# Redesigning a minibinder against a HicB-like protein

Target sequence: MTFTYPAVFTPHKNDKGYHVTFPDLQCCEADGPDLEDAVEHAREAAYNWLYLEIEEKTFEFPPQTHMEDIRLEEGEFLKHIMVTVKLLPDND

Starting binder sequence: SEERVRRVRRLLYRLANARSDSEFERIASEAFRLMAEIAREDEEAYAKLARLAIRVIEFYLARR

This is the structural model for those sequences.
């Protein structure tokens, strides 16, 4: 299954990179030396985050926050990050 | 204390995303140092973080 989450891209102060955070994926972050790498790293980070969290007994996929509800600082922008997750039976 | 736990979780997820053994080692050092501090204050929080840390290490090693 494919899930989509908004990601906030924050430009680095001292170089051409971006730091990426996910409002819906607590403690999930990524970093890249340019936009293309930051997007790729964010996709990997979100996948790894979900992979690690899915093993929790009470895990539920986080709801997607609407982009209009996300407040941005100067220079920041949003992108949707698509994550493909292997479906597992949820039998508890 | 919740801020410290959140900081450790952030480090552990970064650890899963490490792109070199040196990056992995550096992040692991910081994460484990903070986990030792948490262990003195909140054994239950430490146990949860330790379980996550083990999963992260196994995940990282399996990808190599």
């Amino acid at each position: 299954m494919t899930f989509t989450y908004p990601a906030v891209f924050t430009p680095h102060k001292n170089d051409k990179g971006y730091h990426v955070t996910f409002p819906d994926l607590q403690c999930c972050e990524a970093d890249g030396p340019d936009l293309e790498d930051a997007v790729e790293h964010a996709r990997e980070a979100a996948y790894n985050w979900l992979y690690l969290e899915i093993e929790e007994k009470t895990f539920e996929f986080p709801p997607q926050t609407h982009m209009e509800d996300i407040r941005l600082e100067e220079g920041e922008f949003l992108k949707h990050i698509m994550v493909t997750v292997k479906l597992l039976p949820d039998n508890d | 204390s919740e801020e410290r736990v959140r900081r450790v979780r952030r480090l552990l997820y970064r650890l899963a995303n490490a792109r070199s053994d040196s990056e992995f080692e550096r992040i692991a050092s910081e994460a484990f140092r903070l986990m030792a501090e948490i262990a003195r204050e909140d054994e239950e929080a430490y146990a949860k973080l330790a379980r996550l840390a083990i999963r992260v290490i196994e995940f990282y090693l399996a990808r190599r």

The target is a protein from Enterocloster bolteae containing a HicB-like antitoxin domain, and the binder is a three-helix minibinder of 64 residues. The target's site combines a helical face running from H41 to E55 with nearby Q26, C27, E29 and E56.

At the start, binder Y13 lies against target C27, W49, L52 and E53, while binder V56 and F59 also meet target L52. Binder N17 hydrogen-bonds to target N48. Binder R9, R10, R19 and R55 form salt bridges with target E53, E29, E44 and E56, respectively.

All structures and outcomes here are computed predictions, not laboratory measurements. Each design changes binder residues in the best design so far, called the reference, and is compared with it.

## 1. What happens with R10A+Y13F?

The design ranks far worse. In the reference, R10 pairs with target E29 and Y13 hydrogen-bonds to target E53. Alanine removes the charge and phenylalanine the hydroxyl. The new binder cannot be placed reliably, so its contacts are unknown, and neither change can be blamed alone.

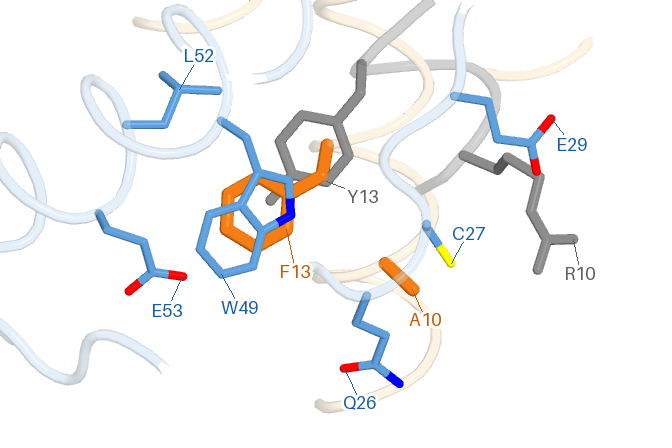
Y13F and R10A near target C27, E29, W49 and E53, with old side chains gray, new ones orange and target residues blue. Each close-up shows one of several predicted models, with close polar atoms joined by dashes; the description keeps to bonds found in a majority of the models.

## 2. How does R10Y+Y13L+N17I fare?

It ranks far worse, with no dependable placement on the target. The changes remove the groups that made polar contacts with target E29, E53 and N48, along with the ring at binder position 13. Any of these losses could matter.

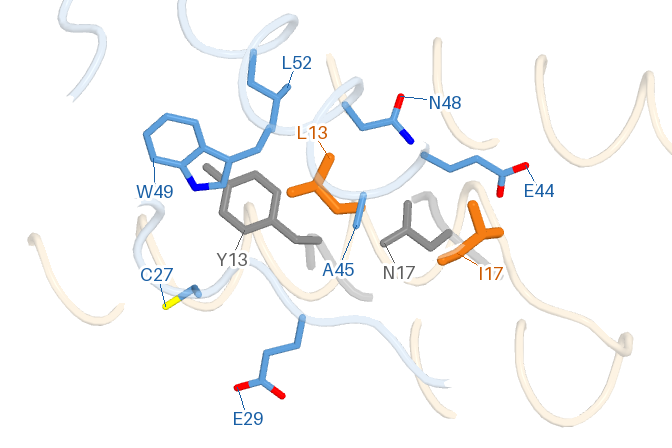
Y13L and N17I beside target A45, N48, W49 and L52.

## 3. What does R9K+F59L do?

The ranking is about the same, so the starting design stays. K9 only grazes target C27 and E53, losing arginine's salt bridge. L59 meets target N48, Y51 and L52 as phenylalanine did, suggesting that this patch accepts a nonpolar side chain without a ring.

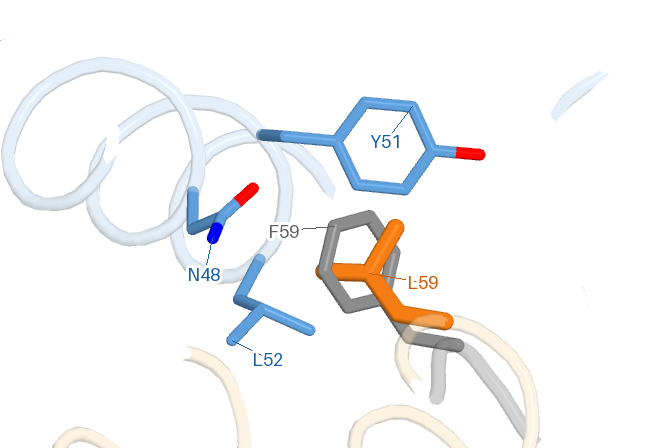
F59L against target N48, Y51 and L52.

## 4. Where does R6L+R64Q rank?

This design ranks better and becomes the reference. R6 only brushed target C27, whereas L6 rests against both Q26 and C27. Binder position 64 has no lasting contact before or after, and binder R55 loses its salt bridge to target E56. Leucine's nonpolar fit against the target loop is a plausible reason for the gain, though it is not tested alone.

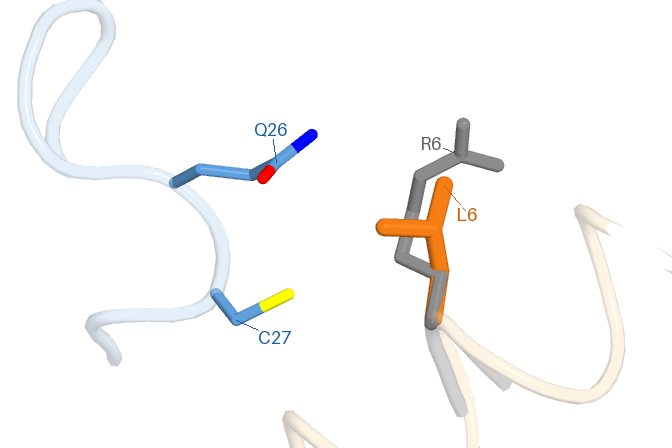
R6L beside target Q26 and C27.

## 5. What comes of E58R+L61Y?

It ranks level with the reference and is not kept. Both positions are in helix 3, and neither engages the target before or after. Binder R55 regains its salt bridge to target E56 and hydrogen-bonds to the backbone of target L52, without evident benefit.

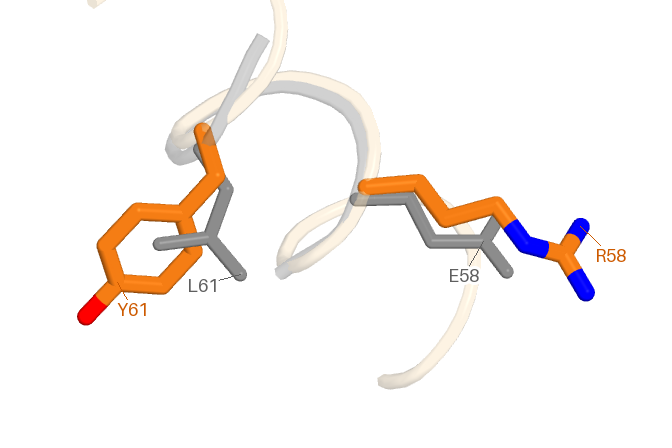
E58R and L61Y, with no target residue close enough to draw.

## 6. How does E2N+S22G+I27L compare?

The ranking hardly moves, and the reference stays. These positions in helices 1 and 2 make no regular target contact with either set of side chains, which fits the neutral result.

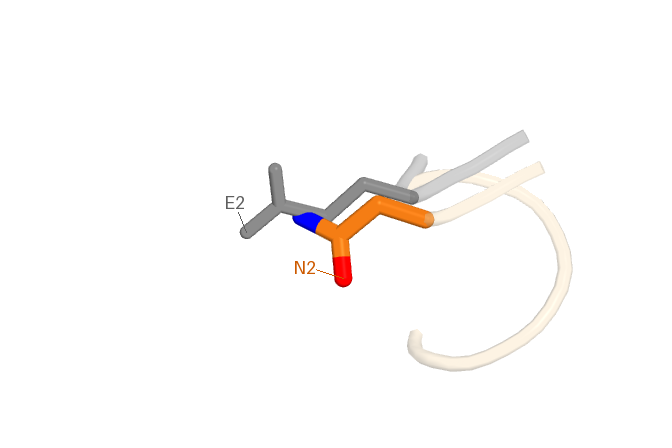
E2N, with no target residue nearby.

## 7. What happens with I38V+E43R+Y60W?

The design ranks better, and all three changes are carried forward. Position 38 is in binder helix 2, and 43 and 60 are in helix 3. None holds a contact with the target before or after, so contacts do not explain the gain.

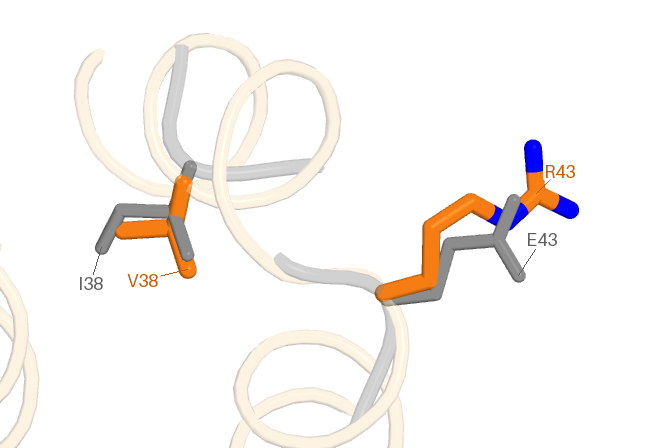
I38V and E43R, with no target residue in drawing range.

## 8. What does R7E+I54E do?

It leaves the ranking essentially unchanged and is set aside. The glutamates make helices 1 and 3 more negative, which might seem unsuitable for an acidic site. Like the residues they replace, however, they stay out of the interface, which may be why they are tolerated.

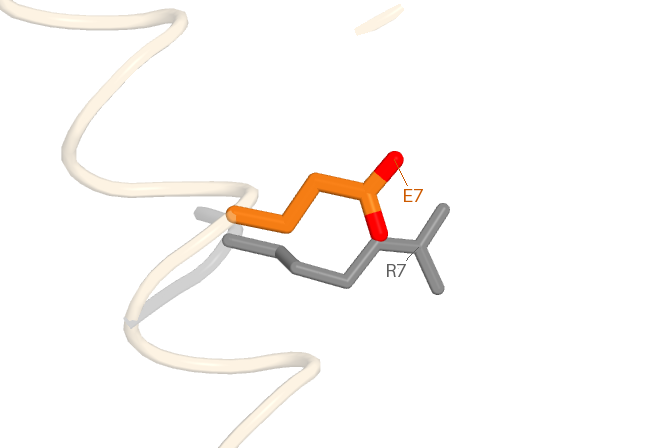
R7E, with no target residue close by.

## 9. How does N17S+A28R+R43P fare?

This design ranks about the same and is not adopted. The shorter S17 keeps the hydrogen bond to target N48 but gives up contact with A45. Binder positions 28 and 43 remain off the interface. Binder R10 also loses its salt bridge to target E29, so that pairing appears dispensable.

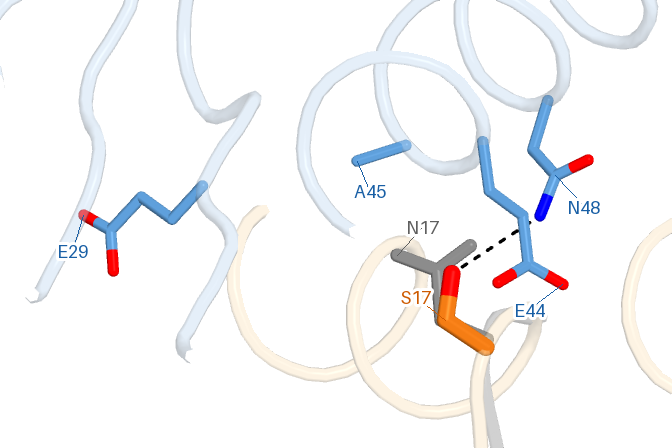
N17S near target E44, A45 and N48.

## 10. Where does Y13L+N17S+V56I rank?

It ranks far worse than the reference. L13 still reaches target C27 and W49 but loses L52 and E53, including the hydrogen bond. S17 keeps its bond to target N48, and I56 meets target L52 as valine did.

Since N17S is tolerated in design 9, loss of the broad ring at position 13 is the leading suspect, although V56I could contribute.

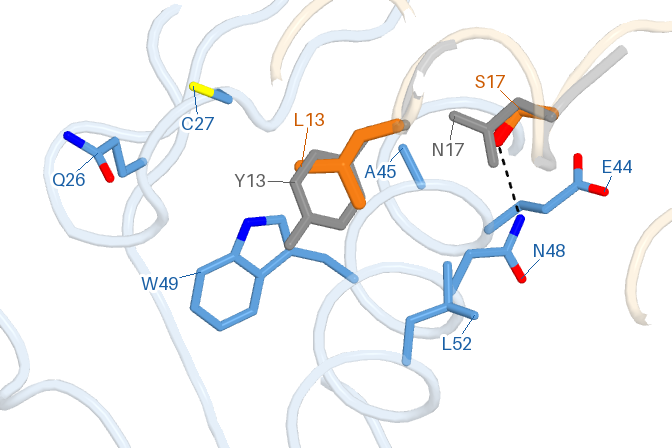
Y13L and N17S among target C27, N48, W49 and L52.

## 11. What comes of L6F+R63L?

The pair ranks worse. In this reference L6 lies against target Q26, and the bulkier F6 meets C27 instead. Binder R63, in helix 3, hydrogen-bonds to target N48, which a leucine side chain cannot do. Either the shifted loop contact or the missing bond could account for the drop.

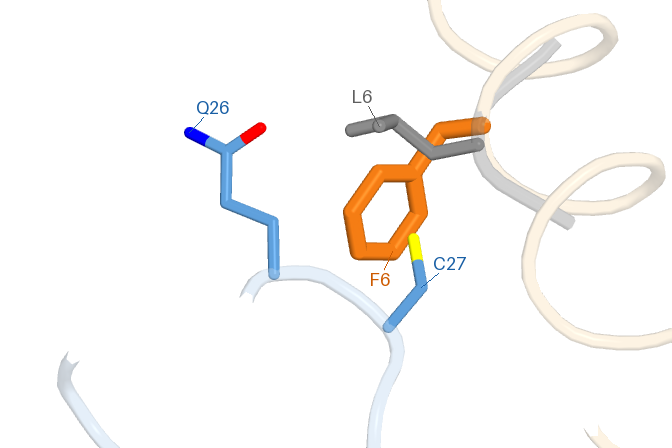
L6F next to target Q26 and C27.

## 12. How does R4L+Y13F+L61Y compare?

It ranks better, and these three changes join the reference. F13 retains tyrosine's contacts with target C27, W49, L52 and E53 without the hydrogen bond, suggesting that the ring is what this largely nonpolar patch needs. Binder positions 4 and 61 have no persistent contacts in either form.

The gain cannot be assigned to one change. It does suggest that design 1 suffers from R10A, or from that particular combination.

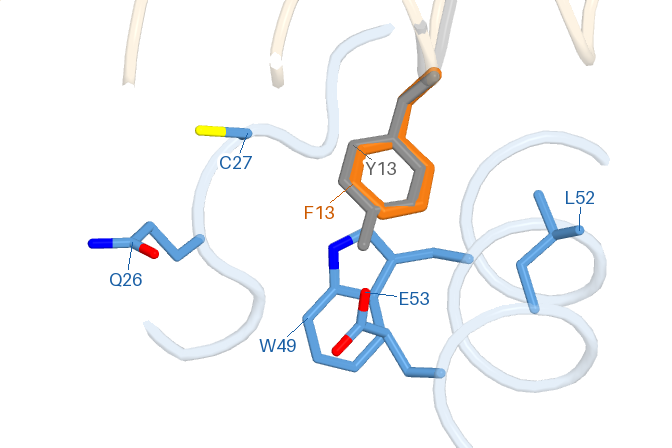
Y13F against target C27, W49, L52 and E53.

## 13. What happens with R9E+A16L+L52I?

The design ranks far worse, and its position on the target is uncertain. R9 formed a salt bridge with target E53, which glutamate would probably repel. Binder A16 lightly touched target N48 and L52, so leucine may crowd that space. The binder's own L52 skimmed target L52 and E53, and isoleucine alters its shape. These effects cannot be separated.

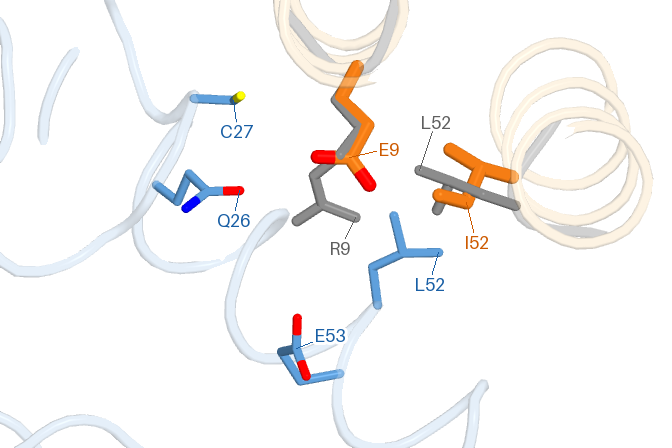
Binder changes R9E and L52I near target C27, L52 and E53.

## 14. What does V8A+F13Y do?

It ranks worse. Y13 keeps the ring's contacts and restores the hydrogen bond to target E53, while binder R10 gains contact with target E29. Binder position 8 stays off the interface. Added contacts evidently do not guarantee a better ranking.

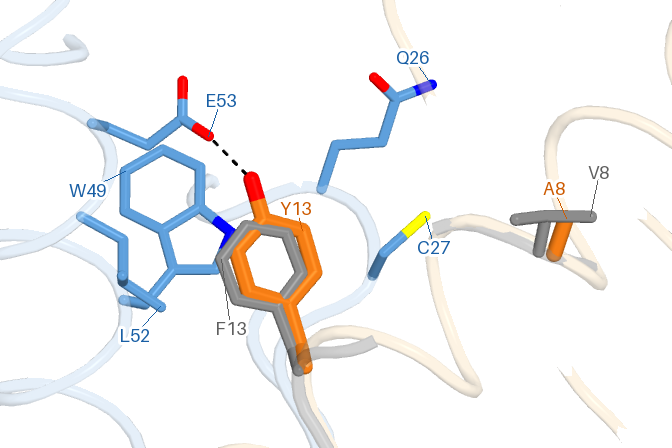
F13Y and V8A, shown with target C27, W49, L52 and E53.

## 15. How does F13Y+S29G+A36G fare?

This combination ranks worse. Tyrosine again bonds to target E53, and neither helix 2 position engages the target before or after. Glycines can destabilize a helix, so they may share responsibility with the added hydroxyl.

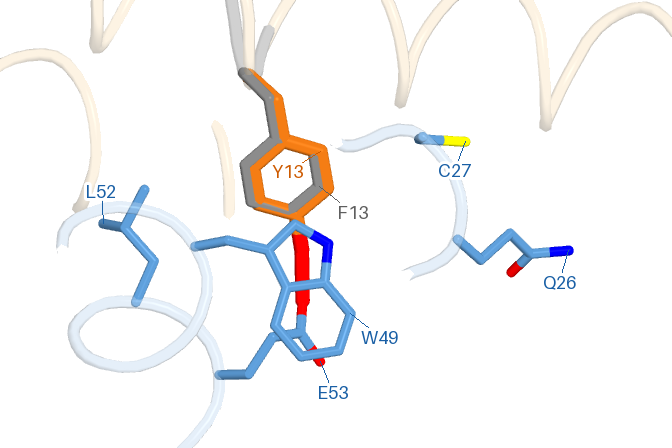
F13Y beside target C27, W49, L52 and E53.

## 16. Where does F13Y+N17S+D21R rank?

It ranks worse than the reference. Y13 bonds to target E53, S17 holds target N48 but loses A45, and binder position 21 makes no lasting contact. Elsewhere, binder R9 gains a hydrogen bond to target Q26, while binder R55 loses one to the backbone of target L52. With so many shifts, the cause is unclear.

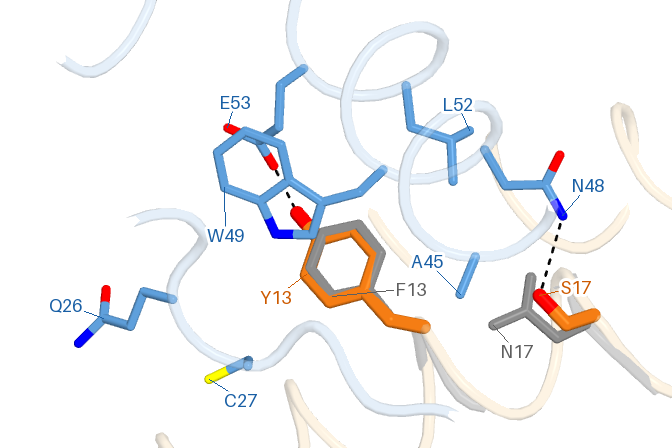
F13Y and N17S near target A45, N48, W49 and E53.

## 17. What comes of F13Y+L34T?

The design ranks worse. Binder position 34, in helix 2, stays clear of the target, and Y13 once more adds its bond to target E53.

Designs 14 to 17 all restore tyrosine and all rank worse, with different accompanying changes. This points toward phenylalanine, without isolating it. Perhaps the hydrogen bond does not repay the cost of stripping water from the hydroxyl.

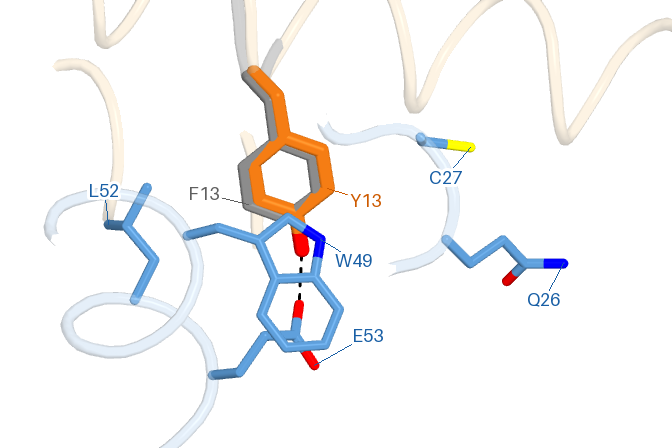
F13Y with target Q26, C27, W49, L52 and E53.

## 18. How does R10H+R63K compare?

The pair ranks worse. H10 lies against target C27 as R10 did. R63 has no stable contact in this reference, and K63 only grazes target N48, so contacts explain little. Histidine is mostly uncharged, and losing a positive charge near an acidic surface is one possible cause.

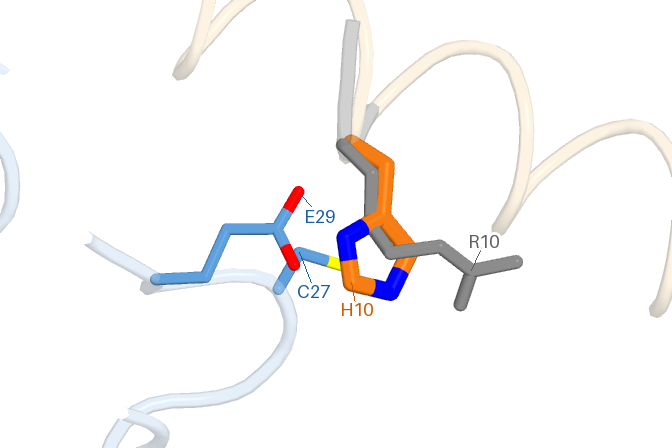
R10H near target C27 and E29.

## What the target wants from a binder

Design 12 is the best overall and ranks far better than the start, with a confidently predicted interface. It carries R4L+R6L+Y13F+I38V+E43R+Y60W+L61Y+R64Q.

Final binder sequence: SEELVLRVRRLLFRLANARSDSEFERIASEAFRLMAEVAREDREAYAKLARLAIRVIEFWYARQ

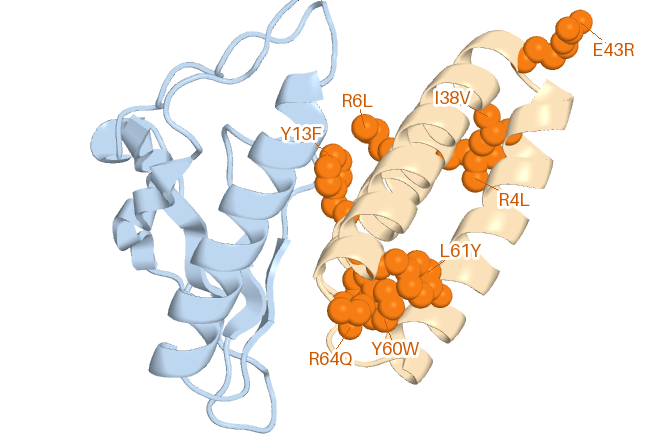
The whole final complex, with the target pale blue, the binder pale orange and side chains that differ from the start as orange spheres.

The predictions favor a nonpolar center. Binder position 13 suits an aromatic ring, preferably phenylalanine, spanning target C27, W49, L52 and E53. Binder V56 and F59 also cover target L52, with leucine apparently tolerated at 59. Leucine at binder position 6 suits the target loop at Q26.

Around that center, they favor polar and positive side chains. Binder position 17 supplies a hydrogen bond to target N48, and binder R9 and R55 pair with target E53 and E56, though neither salt bridge seems essential. Binder R10 rests against target C27, and binder R19, never varied, against target H41.

Changes to avoid, each seen only in combination, are leucine or a return to tyrosine at binder position 13, negative charge at 9, extra bulk at 16, phenylalanine at 6, and replacement of R10 or R63. Most retained changes lie off the interface, so the rest of the binder appears to matter too. At the site itself, the predictions favor keeping the aromatic center and its positive surroundings over simply adding hydrogen bonds.